The binder covers a mixed surface on an ATP-dependent endonuclease from Enterobacterales. Its strand lies between two target strands and hydrogen-bonds to both, while its first helix rests against a largely hydrophobic face of the target's helices. Two further binder helices touch the margins.

Target sequence: MYGVHIIAIGGTSFRRYLELARLLENRVAALRDNDGNYQQNCDERYADVLCSRSRVFADHDNSRSTFEICLYQDNADLCDALFRGTRRTLTVQDYMLANKAEAAFQLLQLHAEKLTVPDYIQEALAWIRE

Starting binder, a minibinder of 83 residues: VKKRIYIVIDDDDDDDDDDSRLFFLLMIILLLAPLFPEEEIDEEDLEFLLREVEKQASSPKGRRAVRLLRPAVRRIFRRRRRQ

This is the structural model for those sequences.
């Protein structure tokens, strides 16, 4: 069995996993939102704990501040087609942000084969295999 | 020594939405298929990863949603591996 682990954790524990990679022989790809400031939140924040076995991945475009925004922008035609008729006053993107779990569920269930995965996630998965 | 690979996502600490990031984890699992052949991640490993996602649910609604999606994720994972 390959020792691959996939974990959703809080922000303070994020730093701890990066520190453990430095102390142990773990390889860690850490994925996060840029929250509107890639340089501060993703590049600089962890510089003191990173090593050759750990790396932070996030979208570099500050206007693509969250996973949900990246997903919508990379799949706008699919999302528009799926959700245009189910909302009342919100744009499709705002509907998806207000209904994150439901929107993601429908996208995965109905269109998973057609989804374009945001580049920063693909980069992380390629890097963990090196 | 067994190679240990961690893919860690930041579960947004200011978001009170119940378990929306679990679907992010499921999407990551689907991307593993073309990168890791069956010799590296077999069917038992896939089931382990799916259970790991389910365990991280913070609510019964999120746990049920992951369970409902598991068959579709398995089907798509197998298809992506063949490509």
């Amino acid at each position: 069995m390959y020792g691959v682990h996939i974990i959703a954790i809080g922000g303070t524990s994020f730093r701890r996993y990066l520190e453990l990679a430095r102390l142990l022989e773990n390889r860690v790809a850490a994925l996060r939102d840029n929250d509107g400031n890639y340089q501060q939140n993703c590049d600089e924040r962890y510089a003191d704990v990173l090593c050759s076995r750990s790396r932070v991945f996030a979208d570099h475009d500050n206007s693509r501040s969250t996973f949900e925004i990246c997903l919508y922008q990379d799949n706008a035609d699919l999302c528009d087609a799926l959700f245009r008729g189910t909302r009342r006053t919100l744009t499709v993107q705002d509907y998806m942000l207000a209904n994150k779990a439901e929107a993601a569920f429908q996208l995965l269930q109905l269109h998973a084969e057609k989804l374009t995965v945001p580049d920063y996630i693909q980069e992380a998965l390629a890097w963990i295999r090196e | 020594v067994k190679k240990r690979i961690y893919i860690v996502i930041d579960d947004d600490d200011d978001d009170d939405d119940d378990d929306s990031r679990l679907f992010f984890l499921l999407m990551i699992i689907l991307l593993l298929a073309p990168l890791f052949p069956e010799e590296e991640i077999d069917e038992e490993d896939l089931e382990f990863l799916l259970r790991e996602v389910e365990k991280q649910a913070s609510s019964p609604k999120g746990r049920r949603a992951v369970r409902l999606l598991r068959p579709a994720v398995r089907r798509i994972f197998r298809r992506r591996r063949r490509q």

Every structure and outcome here is computed, and none is measured. Each candidate adds mutations to the best binder so far, called the parent sequence.

## Candidate 1: D10Q, E40K

Binder D10 packs against target F14 and R32, while binder E40 touches target Y2 and forms a salt bridge with R129. After D10Q and E40K, the binder shows predicted affinity about level with the parent sequence, which stays. Q10 keeps the aspartate's contacts, and K40 loses the bridge but still touches Y2. Either neither charge matters much, or their effects cancel.

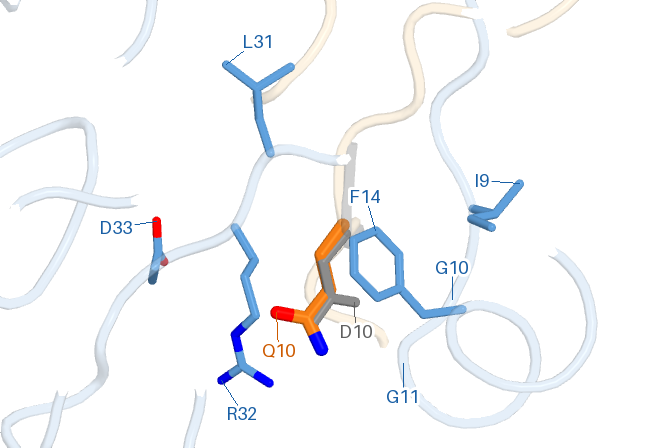
D10Q near target F14, L31 and R32, with the old side chain gray, the new one orange and target residues blue. Throughout, dashed lines are the polar contacts of just the one model drawn; the text counts only contacts that most of the models share.

## Candidate 2: I29W, Q56Y

Binder I29 rests on target I6, and binder Q56 hydrogen-bonds to the backbone of target I6 and A8. Consider I29W with Q56Y, which tends to worsen predicted binding. The pair is dropped. The model cannot place this candidate reliably, so crowding of the target strand by two large rings is only a possible explanation.

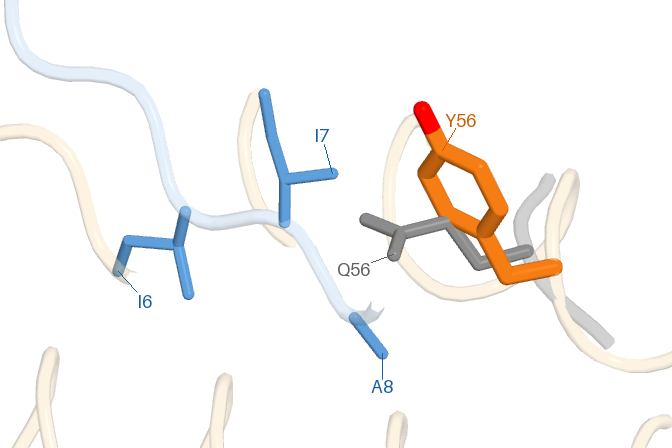
Q56Y, laid onto the earlier design's pose, beside target I6, I7 and A8.

## Candidate 3: F23G

Binder F23, in the first helix, packs against target A101, A104, F105 and L108. If F23G goes ahead, the parent sequence is predicted to be outperformed, so the mutation is kept. G23 only grazes this patch, and binder D12 gains a salt bridge to target K100. Glycine usually destabilizes helices and buries little surface, so the gain suggests that phenylalanine is too bulky for the helices to settle together.

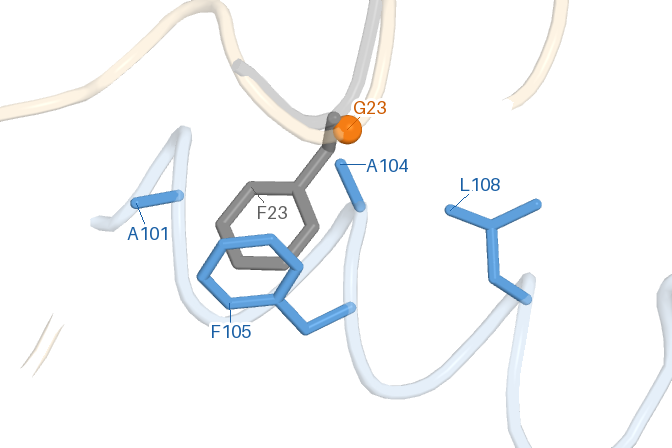
F23G facing target A101, A104, F105 and L108.

## Candidate 4: R21I, I29V

Binder R21 forms salt bridges with target D33 and E68, and binder I29 touches target I6. If R21I and I29V are applied, predicted binding goes down, and both are discarded. I21 merely brushes target A8, and V29 hardly reaches I6. Leaving two acids without their partner is a plausible cost, though the thinner packing at position 29 may contribute.

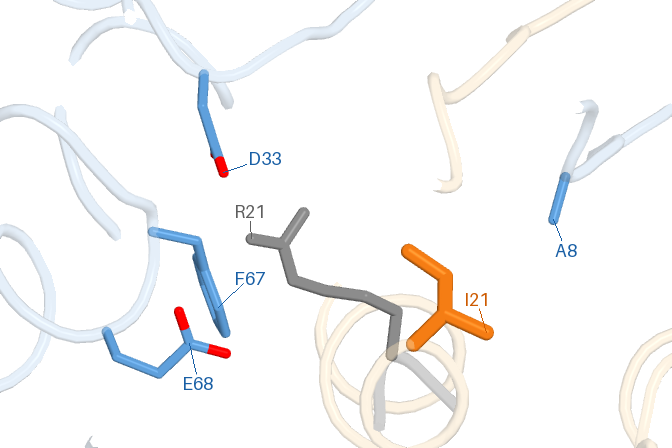
R21I among target A8, D33, F67 and E68.

## Candidate 5: Y6Q, L35F, E40I, L69N

Binder Y6 packs against target H5, I7, Y17, N26 and V28. Binder L35 touches target L125 and R129, binder E40 pairs with R129, and binder L69 covers target F105, L108 and Q109. After Y6Q, L35F, E40I and L69N, the binder is expected to lose affinity, so the parent sequence stands.

Q6 trades its packing for a hydrogen bond to target Y17, I40 loses the salt bridge, and N69 retains only F105. F35 gains contacts, apparently too little to compensate, but the four effects cannot be separated.

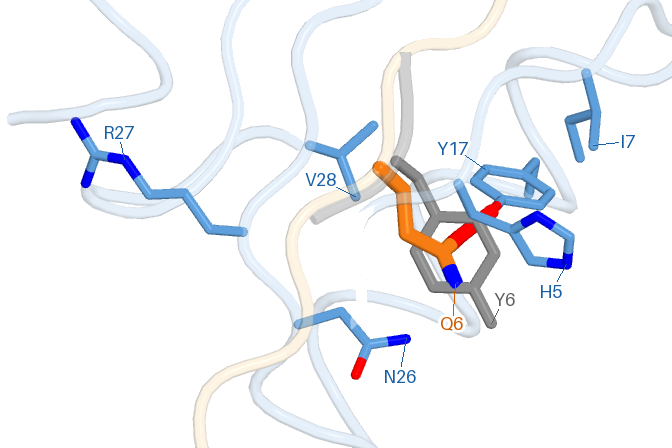
Y6Q beside target H5, I7, Y17, N26 and V28.

## Candidate 6: I29Y, E39D

Binder I29 packs on target I6, while the binder's loop residue E39 grazes target M1. Consider I29Y with E39D, which worsens predicted binding sharply and is rejected. No trustworthy pose emerges. Both candidates with an aromatic residue at position 29 share this problem, suggesting limited room there, although neither tests that mutation alone.

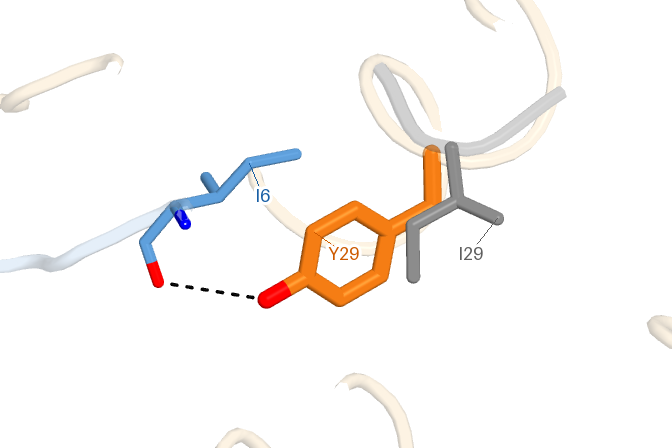
I29Y next to target I6.

## Candidate 7: R4E, D10M

Binder R4 makes a backbone hydrogen bond with target R27. Binder D10 packs on target F14 and R32 but lies near the like charges of target D33 and D35. If R4E and D10M go ahead, the candidate is predicted to outperform the parent sequence, and it takes its place.

E4 hydrogen-bonds to target H5, while M10 adds packing on target G11 and removes the repulsion. Glutamine also removed that charge without a net gain in candidate 1, so methionine's hydrophobic reach or the change at position 4 may matter more.

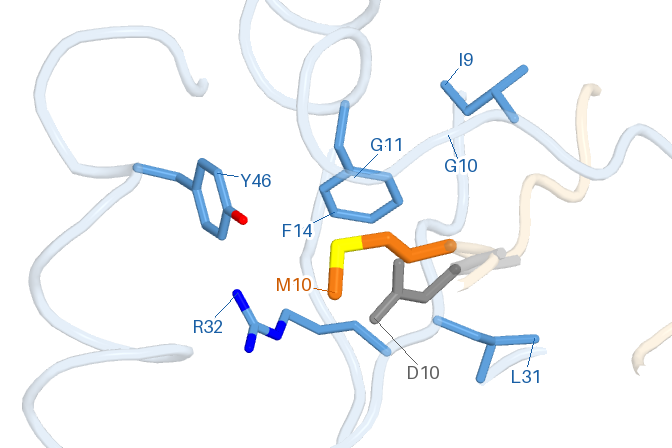
D10M near target G11, F14, L31 and R32.

## Candidate 8: D11Y, K61R

Binder D11, just past the strand, makes backbone hydrogen bonds with target I9 and G11, and binder K61 has no lasting target contact. If D11Y and K61R are applied, computed binding falls steeply, and the pair is set aside. Y11 keeps those bonds and packs on target A8, I9 and G10, while R61 finds no partner. Binder I7 and I9 lose some packing, so the ring may disturb the strand's fit.

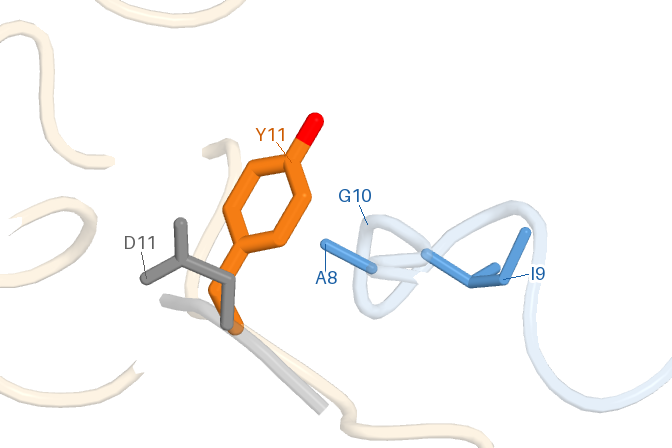
D11Y beside target A8, I9 and G10.

## Candidate 9: K2R, D42T, K61R, R64E

Binder K2 lies against target M1, Y2 and G3, whereas binder D42, K61 and R64 make no consistent contact. After K2R, D42T, K61R and R64E, the binder shows a predicted gain in affinity, and all four are carried forward. R2 keeps the lysine's contacts, T42 and E64 engage nothing steadily, and R61 forms a salt bridge with target E102. That bridge may help, but it is absent with the same mutation in candidate 8 and so seems to depend on context.

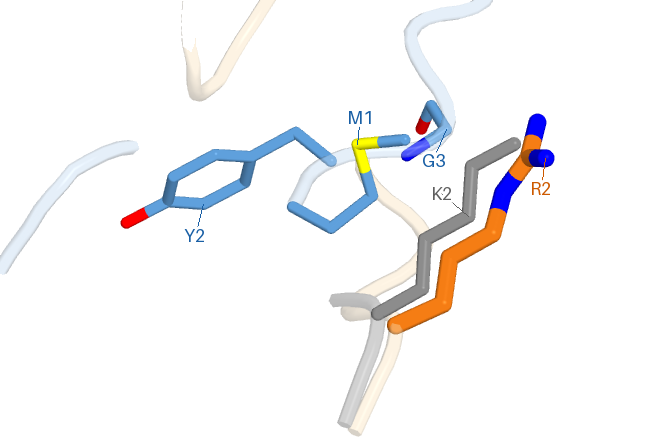
K2R along target M1, Y2 and G3.

## Candidate 10: G23M

Binder G23 makes only faint contact with target A104, F105 and L108. Consider G23M, which greatly weakens predicted binding, so glycine stays. M23 packs on all three residues, but neighboring binder L22 loses target F105. Flexible methionine and rigid phenylalanine both fare worse than glycine, which points to size as the problem: a side chain can add contacts while wedging two helices apart.

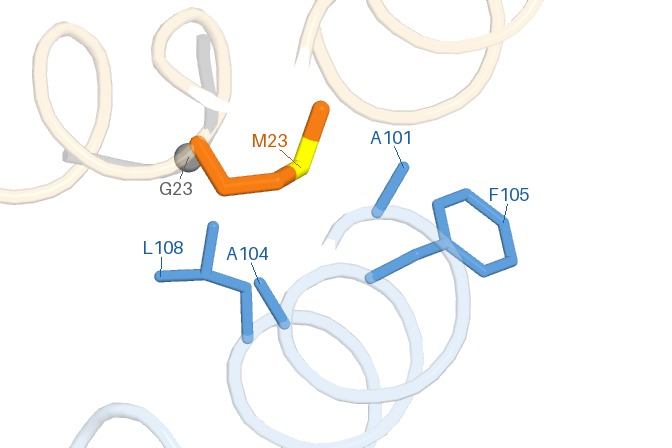
G23M facing target A101, A104, F105 and L108.

## Candidate 11: V8L, L30V, L31K, G62D

Binder V8 packs on target I9 and Y17, and binder L31 on target V117, Q122 and L125. Binder L30 skims target L108 and A112, as binder G62 does target F105. If V8L, L30V, L31K and G62D go ahead, the parent sequence is expected to remain the better binder, and it is retained.

L8 adds target I7 and V28, V30 changes little, and D62 presses on F105. K31 reaches the backbone of target A112 and L115 but abandons Q122 and L125. Placing charges against hydrophobic surface may outweigh the extra strand packing.

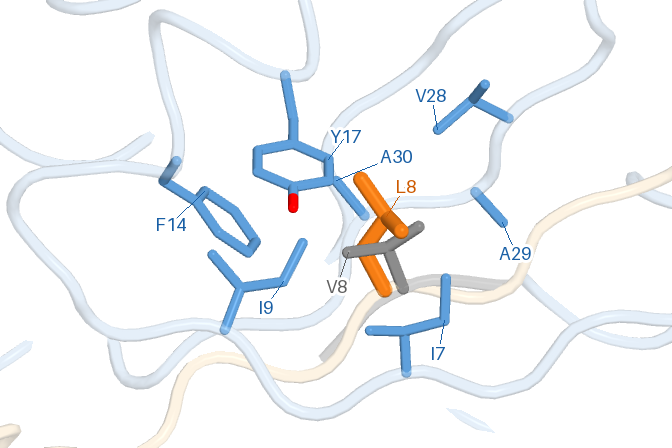
V8L among target I7, I9, F14, Y17 and V28.

## Candidate 12: L25R, P34R

Binder L25 packs on target I6 and A8, and binder P34, late in the first helix, has no stable contact. If L25R and P34R are applied, predicted binding goes up, giving a new parent sequence. R25 still touches I6, and R34 hydrogen-bonds to the backbone of target A112 and L115. Arginine suits exposed carbonyls near a helix end, and removing proline may steady the binder's helix, but neither mutation is tested alone.

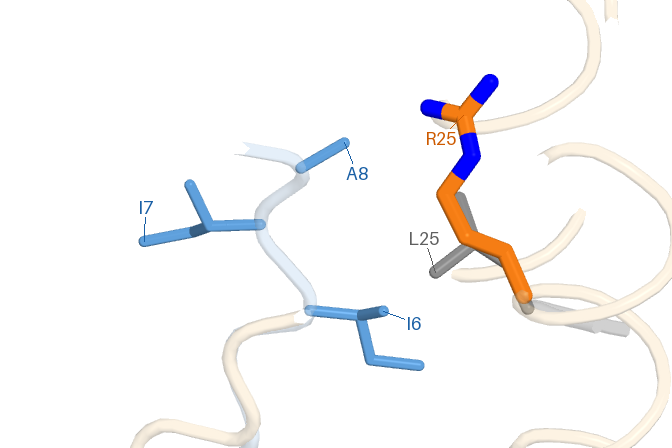
L25R beside target I6, I7 and A8.

## Candidate 13: I5M, F24R

Binder I5 packs on target Y2, V4 and I128, and binder F24 sits among target L31, F67, Y120 and I121. After I5M and F24R, the binder shows a modelled loss in affinity, so neither is kept. M5 preserves the isoleucine's contacts. R24 retains only F67, and binder R21 loses both salt bridges. A positive charge in this hydrophobic pocket, close to another arginine, is the likelier cause.

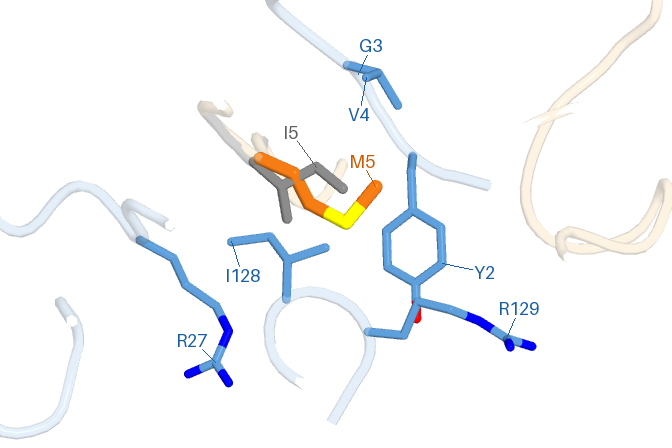
I5M near target Y2, V4 and I128.

## Candidate 14: E39L, A65I

Binder E39 makes a backbone hydrogen bond with target M1, and binder A65 touches target F105. Consider E39L with A65I, which severely worsens predicted binding and is discarded. L39 moves to target R129, and binder F36 loses its packing on target Y2 and R129. I65 contacts target A101 and F105, while binder L22 loses F105. Both larger hydrophobic contacts seem to come at a neighbor's expense.

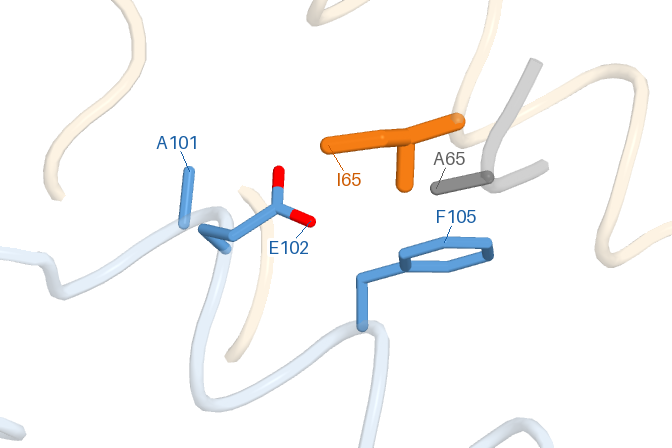
A65I against target A101, E102 and F105.

## Candidate 15: I5N, Y6Q, D11M, R75T

Binder I5 and Y6 pack against the two flanking target strands, binder D11 bonds to the backbone of target I9, and binder R75 pairs with target E113. If I5N, Y6Q, D11M and R75T go ahead, the parent sequence is predicted to be much the better binder, and it stays.

N5 loses target Y2 and V4, Q6 loses target H5 and V28, M11 touches target A8, and T75 gives up the salt bridge. Most backbone pairing survives, suggesting that the strand also needs side-chain packing, though no single mutation can be blamed.

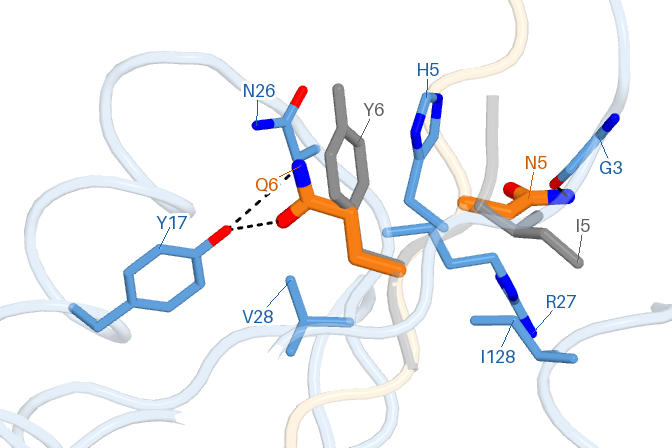
Y6Q and I5N among target G3, H5, Y17, N26, V28 and I128.

## Candidate 16: G62V

Binder G62, in the third helix, lightly touches target F105. If G62V is applied, predicted binding goes down, so glycine remains. V62 makes no steady target contact, and the contacts do not explain the loss. A preference for minimal bulk would fit both this result and that of the candidate carrying G62D.

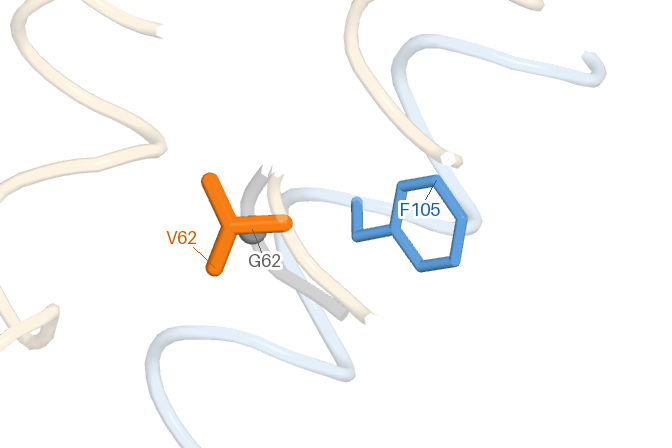
G62V near target F105.

## Candidate 17: F24Q, R34K

Binder F24 fills the pocket of target L31, F67, Y120 and I121, and binder R34 bonds to the backbone of target A112 and L115. After F24Q and R34K, predicted affinity is about equal to that of the parent sequence, which is kept. Q24 touches only F67, and K34 loses the hydrogen bonds. The contacts do not explain this tolerance, but it cautions against calling either original residue essential.

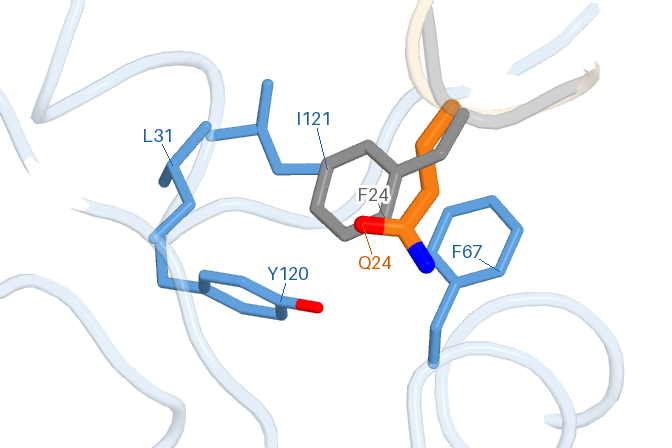
F24Q among target L31, F67, Y120 and I121.

## What the predictions favor

The best design is candidate 12, which carries K2R, R4E, D10M, F23G, L25R, P34R, D42T, K61R and R64E. It has a confidently modelled interface and is predicted to bind far better than the starting binder.

Final sequence: VRKEIYIVIMDDDDDDDDDSRLGFRLMIILLLARLFPEEEITEEDLEFLLREVEKQASSPRGREAVRLLRPAVRRIFRRRRRQ

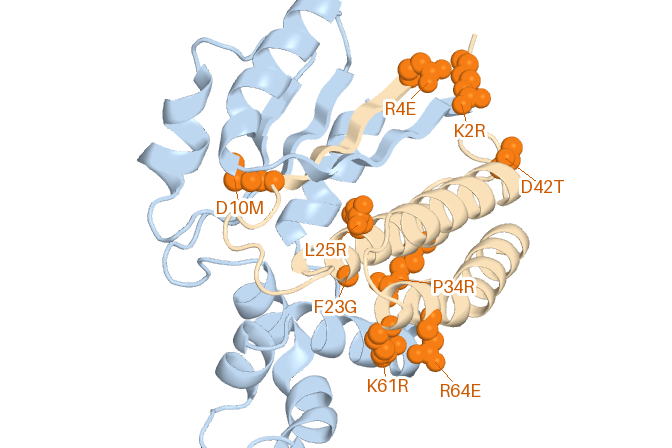
The final complex, with the target pale blue, the binder pale orange and side chains that differ from the start as orange spheres.

The predictions favor a binder strand that pairs with target M1 to I9 on one side and R27 to L31 on the other. Binder I5 and Y6 supply hydrophobic and aromatic packing, and methionine at position 10 appears to suit target F14. Candidates with polar amides at binder positions 5 or 6, or bulky residues at 11, fare poorly, always alongside other mutations.

The clearest preference is for glycine at binder position 23, opposite target A104, F105 and L108, and glycine also beats valine at 62. Elsewhere on the first helix, the models favor an uncharged residue at 24, isoleucine rather than an aromatic ring at 29, and leucine at 31 against target V117 and L125.

Around the rim, the favored design offers binder R21 to target D33 and E68, R61 to E102, and R75 and R79 to E113, though none of these bridges is tested alone. The main things to avoid appear to be charge in the hydrophobic pockets and added bulk near target F105.